The target is the chi subunit of DNA polymerase III from Betaproteobacteria, part of the machinery that copies the bacterial chromosome. The site considered here is made of loops and short stretches of helix, mixing aromatic, aliphatic and charged side chains.

Target sequence: MARIDFHSNVSNKLEYACRLTRKIWSATPVGEPVRNIVMVGETADLKKLDELLWAFSATDFLPHCLIEDEVAIDTPILLADDFLSPALSHLPHADVLIHLGMRMPSDVPGLLARFPRIVEVVTIDEAERLAGRERYKTYRDLGHELHNFDQSKA

Starting minibinder, 69 residues long: DKANERPFDNLEDFIKWFMKNKDEFPKEKARILELIKIVRADPGDAKAIAELLRRIWDAYVAKARRDEQ

Backbone model:
Amino acid sequence: MARIDFHSNVSNKLEYACRLTRKIWSATPVGEPVRNIVMVGETADLKKLDELLWAFSATDFLPHCLIEDEVAIDTPILLADDFLSPALSHLPHADVLIHLGMRMPSDVPGLLARFPRIVEVVTIDEAERLAGRERYKTYRDLGHELHNFDQSKA
Amino acid sequence: DKANERPFDNLEDFIKWFMKNKDEFPKEKARILELIKIVRADPGDAKAIAELLRRIWDAYVAKARRDEQ
């Protein structure tokens, strides 16, 4: 059983994703095993996110790369344009998936078997809200633990 | 496995690590030292910060792999 957290009505998707990733990353004390994170989104968003994650906070360090990069096996935060990239068969990343896009995973049981925690970031955009509702229903109908964090006042 | 552990809290600790180990990275050293100067002169230069951190991360991973053999 996986836990799925929906962060809904987000106004700035990429900035929100950086803050969330920082929160998850910073929860691991220095010298302790990292939590491996896969961030899934559209290619254009990943290019922006790559730069933002390095520069997001002058005081914090968020090591990341594209899932296809040579250093991916040693990098705790990966950026991918697919939920279950073929590269994952050679990678240890299986802790948290953060989804920033609108797509329905093509293999929901496989996704939830690999990632015990899914975080869905859904903006105030109508099309994104509708797509997110369909994913929510799919996860709920499969019996997974769901939580919604409404950001309309944030 | 040092590469799978959280090594640093912040940019300054990462720079300190690089300065301690820079002679192991003769090919990368000149550009990383240049980027440190750029970032210290303009802490708002997001592109320079991003390149600096990418390069030091690559160096960190490479050394961790060598130290494991």

Every structure and outcome below was computed, and none comes from a binding experiment. Each variant was made from the working design, the best one so far, and compared with it. The starting design could not be placed on the target with confidence.

The first variant combined Asn4Val, in the binder's N-terminal loop, with Ala50Ile in its third helix. Neither original residue had reliable contacts to describe. The calculation disfavored the pair, and since the binder's position remained uncertain, contacts could not explain why.

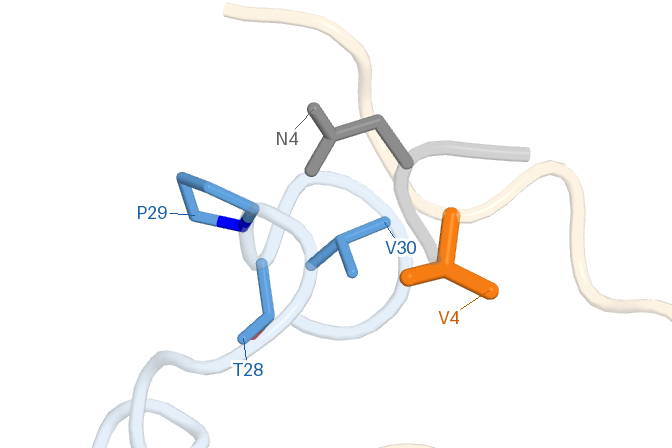
Asn4Val near target Thr28, Pro29 and Val30, with the old binder laid onto the new pose, the old side chain gray, the new one orange and target residues blue. The close-ups each come from a single predicted structure, whose polar contacts are dashed; the text counts only contacts that most of the models share.

Again from the unplaced starting design, Lys2Ile in the loop was paired with Leu53Ser in helix 3. Predicted affinity rose sharply, and this became the working design. The binder now settled into a definite pose, with Ile2 against target Asp74 and Ser53 against target Trp54 and Phe61. A small side chain may let the helix approach those rings, although this variant could not divide the credit between its substitutions.

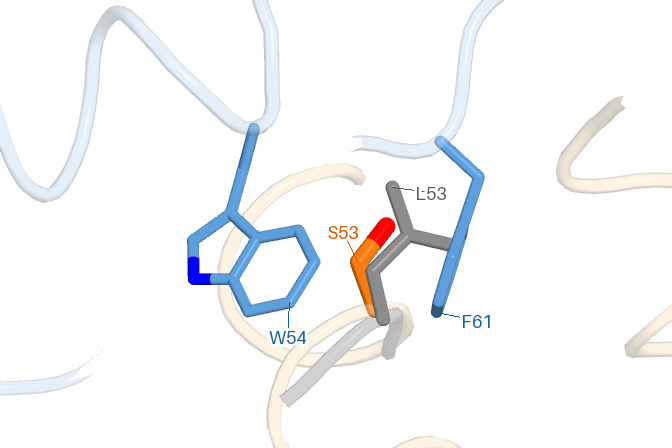
Leu53Ser beside target Trp54 and Phe61.

Ser53Val changed only the serine lying against those two aromatic residues. It was far inferior by the score, and the binder lost its well-defined placement. Serine therefore mattered in its own right, plausibly because even valine, like the original leucine, took up too much room.

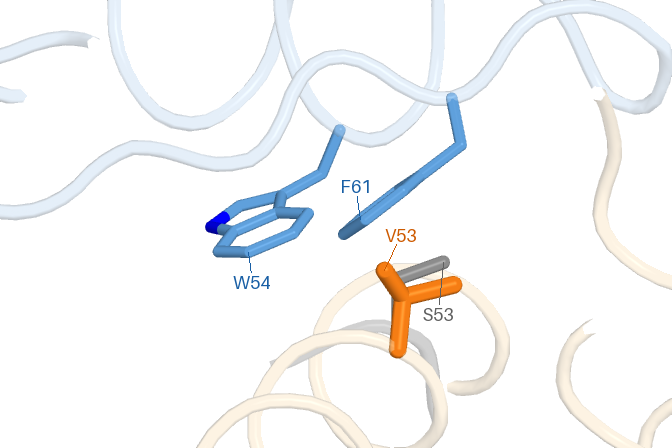
Ser53Val with target Trp54 and Phe61.

Next came Ala3Gln, at a loop position with no consistent partner, and Leu11Phe, at a helix 1 residue resting on target Phe61. Together they were expected to hurt. Gln3 hydrogen-bonded to target Asn36 and touched Asp74, while Phe11 left target Phe61 for packing and a backbone hydrogen bond with Thr59. Binder Arg6 also gained a backbone bond to target Glu32. Losing the hydrophobic contact with Phe61 may have outweighed these additions.

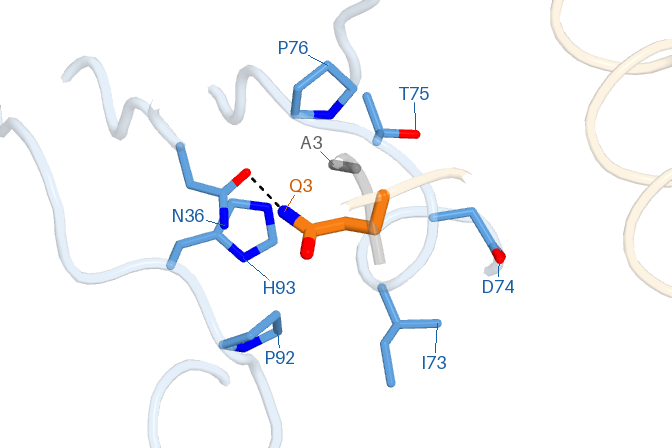
Ala3Gln among target residues including Asn36, Ile73 and Asp74.

Ala50Lys placed a long, positive side chain where the helix 3 alanine had met target Glu51 and Trp54. Predicted affinity fell. Lys50 kept both contacts and formed a salt bridge with target Asp50, and binder Arg54 formed another with target Asp69. However, binder Trp57 came off target Trp54, and binder Arg65 lost its salt bridge to target Glu70. The new charge pairs seem to have cost the helix some of its fit.

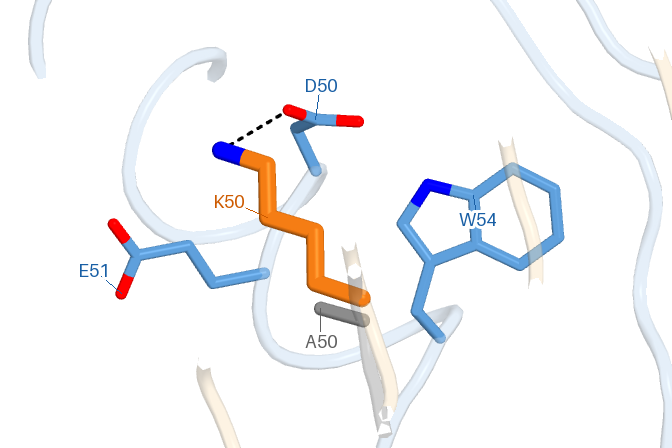
Ala50Lys next to target Asp50, Glu51 and Trp54.

In the binder's loop, Arg6 lay against target Trp25 and Val34 and hydrogen-bonded to the backbone of Thr28. Replacing it through Arg6Gln gave an inferior design by the score. Glutamine only grazed target Pro63, and binder Trp57 lost contact with target Pro76. Arginine's length and flat, hydrogen-bonding tip probably allowed a reach that glutamine could not match.

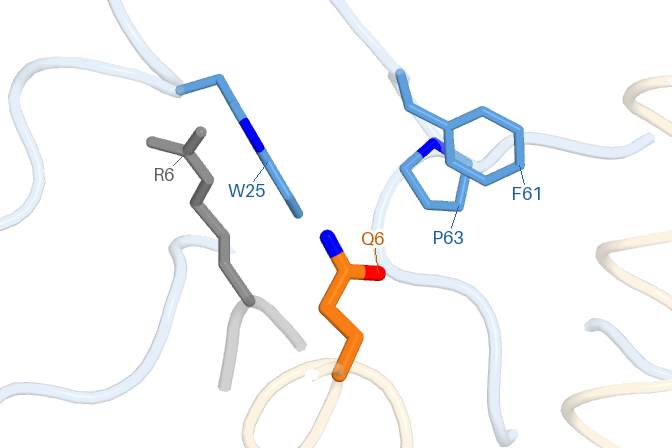
Arg6Gln near target Trp25, Phe61 and Pro63, with the old binder laid onto the new pose.

Asn4Val was then tried with Val61Lys. Binder Asn4 shared a backbone hydrogen bond with target Val34, and binder Val61, in helix 3, sat against target Val71 and Asp74. The calculation strongly disfavored this variant and found no dependable pose. Either losing a polar loop side chain or replacing a compact hydrophobic contact could have been responsible.

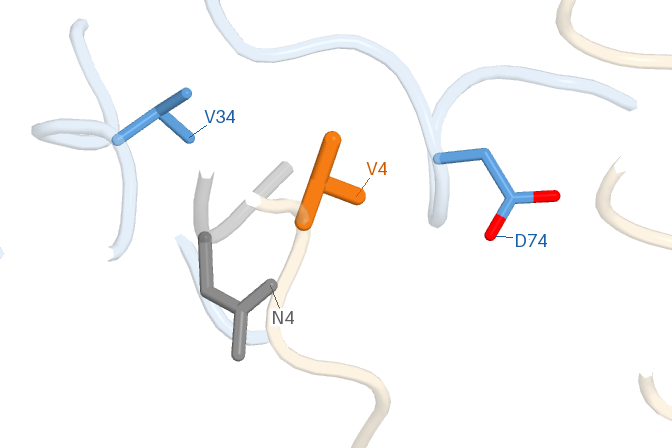
Asn4Val with target Val34 and Asp74.

Phe8Tyr altered a loop residue with no regular target contact, while Ala50Met enlarged the alanine beside target Glu51 and Trp54. Predicted affinity stayed about level, and the working design was kept. Tyr8 brushed target Val30, and Met50 retained alanine's partners. Binder Glu5 and Arg6 added contacts around target Glu32 and Thr28 without evident benefit. Position 50 apparently had room for a flexible, uncharged side chain.

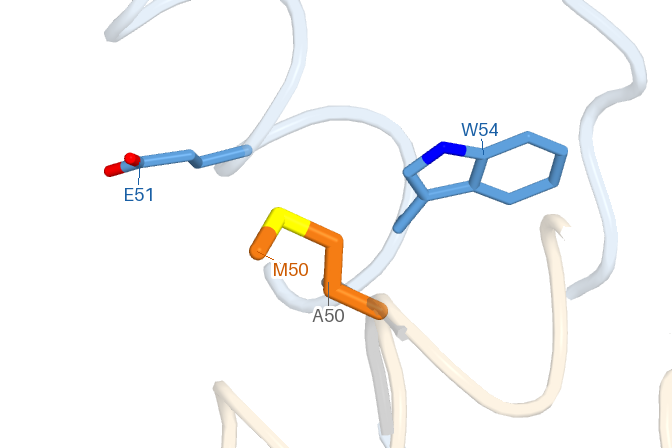
Ala50Met beside target Glu51 and Trp54.

Ile2Val and Phe14Leu trimmed two hydrophobic residues, the first touching target Asp74 and the second reaching from helix 1 to target Phe61. This pair was expected to hurt badly. Val2 scarcely reached Asp74. Leu14 still met Phe61 and binder Phe8 joined it, but binder Leu11 lost its contact there. Looser packing at either location might explain the result.

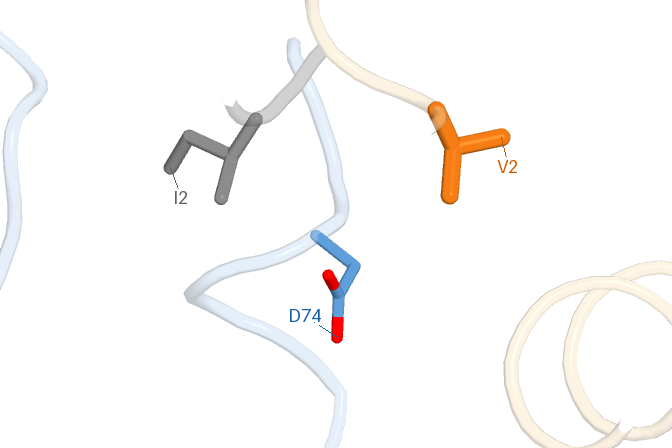
Ile2Val near target Asp74, with the old binder laid onto the new pose.

Asn4Phe and Arg6Trp put aromatic rings in the loop, replacing the asparagine whose backbone bonded to target Val34 and the arginine that met target Trp25, Thr28 and Val34. Predicted affinity fell steeply, and the binder could no longer be positioned reliably. The rings may have been too bulky, or unable to supply the loop's polar interactions.

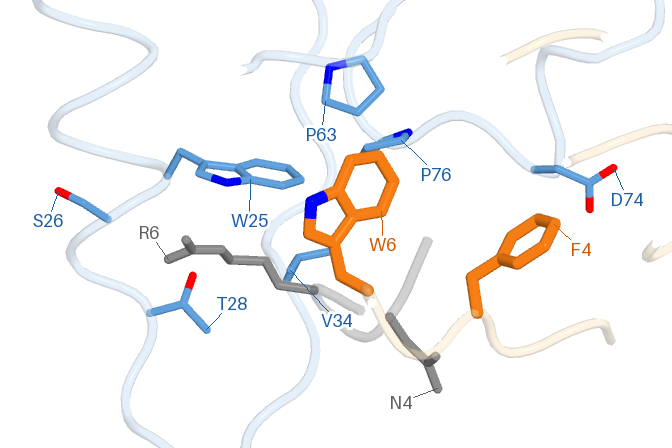
Arg6Trp and Asn4Phe among target residues including Trp25, Thr28 and Val34.

Another variant joined Ala3Ile, at the unengaged loop alanine, to Ser53Phe, at the serine facing target Trp54 and Phe61. By the score it was far inferior. Phe53 still touched both rings, and binder Ile2 and Ile3 gained packing and backbone hydrogen bonds around target Ile73 and Asp74. Yet binder Leu11 again lost target Phe61. Crowding at position 53 would fit the leucine and valine results, though Ile3 may have contributed.

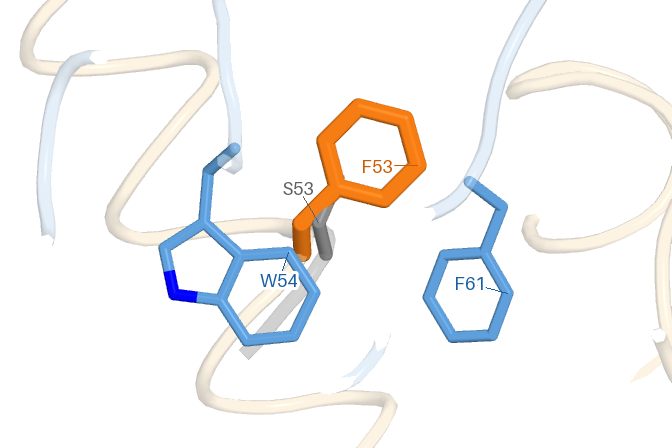
Ser53Phe against target Trp54 and Phe61.

Asp1Ser and Asp58His removed two negative charges from the binder. Asp1 had no stable partner, and Asp58, in helix 3, only skimmed target Val71. The calculation favored the pair, and both were carried forward. His58 packed against Val71, while Ser1 remained unengaged in this model. Better packing may have helped, as may reduced repulsion from target Asp69, Glu70 and Asp74.

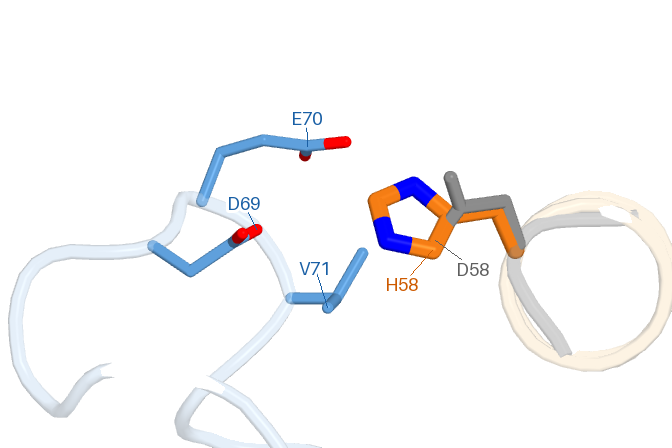
Asp58His near target Asp69, Glu70 and Val71.

Arg54Leu replaced a helix 3 arginine that leaned on the target's Trp54. Predicted affinity fell. Leucine kept that contact and binder Arg6 gained a backbone bond to target Glu32, but binder Ala50 lost target Glu51. Arginine's positive charge may have suited the acidic surroundings in a way that packing alone could not replace.

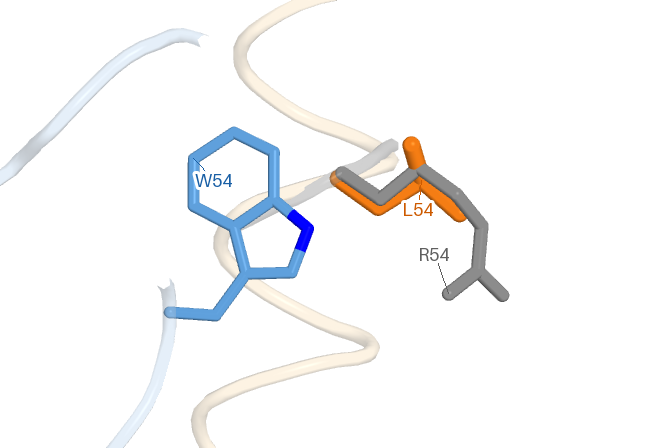
Binder substitution Arg54Leu beside target Trp54.

Near the end of helix 3, Glu68Arg reversed the charge of a residue with no lasting target contact. The variant was superior by the score and became the working design. Arg68 formed a salt bridge with target Asp74, and binder Asp9 came to rest on target Val30. Exchanging a negative charge for a positive one near this acidic loop was the likely benefit.

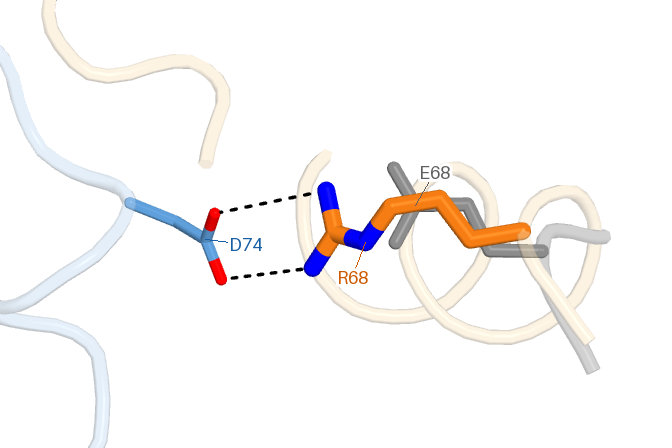
Glu68Arg with target Asp74.

Ile2Val returned alongside Leu11Glu. Ile2 had packed against target Asp74 and hydrogen-bonded to it through its own backbone, while Leu11 touched target Phe61 and shared a backbone bond with Thr59. The combination was disfavored by the calculation. Val2 kept its packing but lost the hydrogen bond, and Glu11 kept both of leucine's contacts. The cost could have come from that missing bond or from putting a carboxylate beside target Phe61 and Asp60.

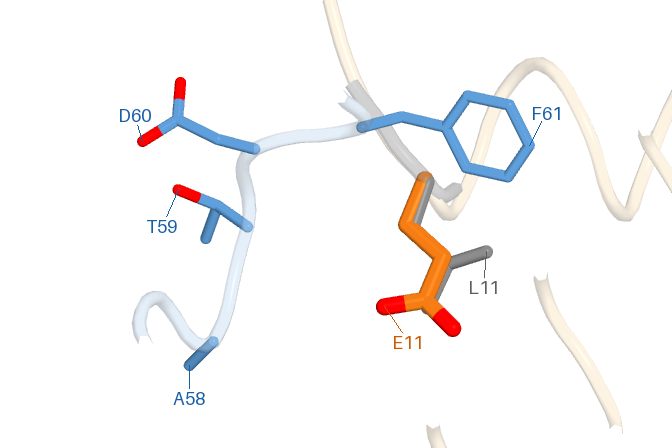
Leu11Glu alongside target Ala58, Thr59, Asp60 and Phe61.

Asp9Arg reversed the charge of the loop residue touching target Val30. Predicted affinity was essentially unchanged, so the substitution was not kept. Arg9 made a salt bridge with target Asp60 and a backbone bond with Phe61, and binder Arg6 also paired with Asp60. The Val30 contact disappeared, but the contacts did not clearly explain why the gains brought no advantage.

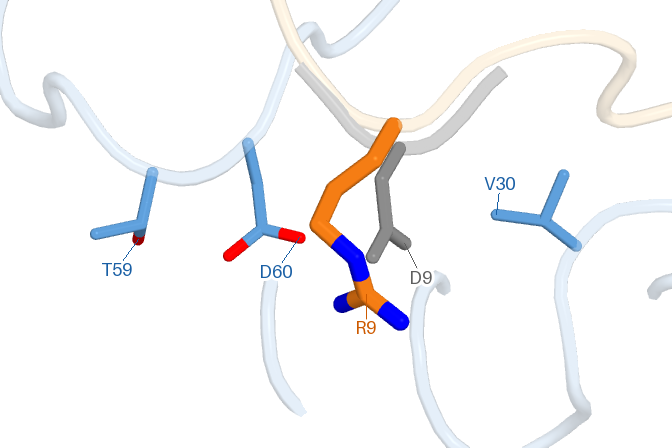
Asp9Arg near target Val30, Thr59 and Asp60.

The best design overall carried Asp1Ser, Lys2Ile, Leu53Ser, Asp58His and Glu68Arg. It was far superior to the start by the score and had a confidently predicted interface.

Final sequence: SIANERPFDNLEDFIKWFMKNKDEFPKEKARILELIKIVRADPGDAKAIAELSRRIWHAYVAKARRDRQ

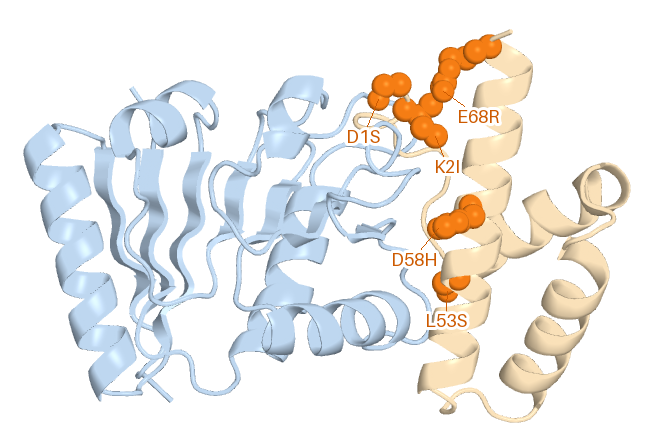
The final complex, with the target pale blue, the binder pale orange and the side chains that differ from the start as orange spheres.

For this target, the predictions favor a binder that closely covers its Trp54 and Phe61. Binder Ser53 touched both and appears to need a small side chain. Binder Trp57, never varied, spanned both rings and reached target Pro63, Thr75 and Pro76. Hydrophobic Leu11 and Phe14 on the binder added cover for Phe61, and every variant that lost the Leu11 contact fared worse. Nearby, the calculation preferred arginine to leucine at binder position 54, and accepted alanine or methionine at position 50 while disfavoring lysine.

Along the target's Glu70 to Asp74 stretch, the predictions favor fewer acidic binder residues, packing from Ile2, His58 and Val61, and salt bridges from Arg65 and Arg68. In the binder's loop they favor the long Arg6 against target Trp25, and probably the polar Asn4, which hydrogen-bonded to target Val34, Asn36 and Asp95 in the final model but was never changed alone. They argue against bulk at position 53, aromatic rings at positions 4 and 6 together, and new salt bridges or hydrogen bonds gained at the expense of packing on the target's aromatic residues.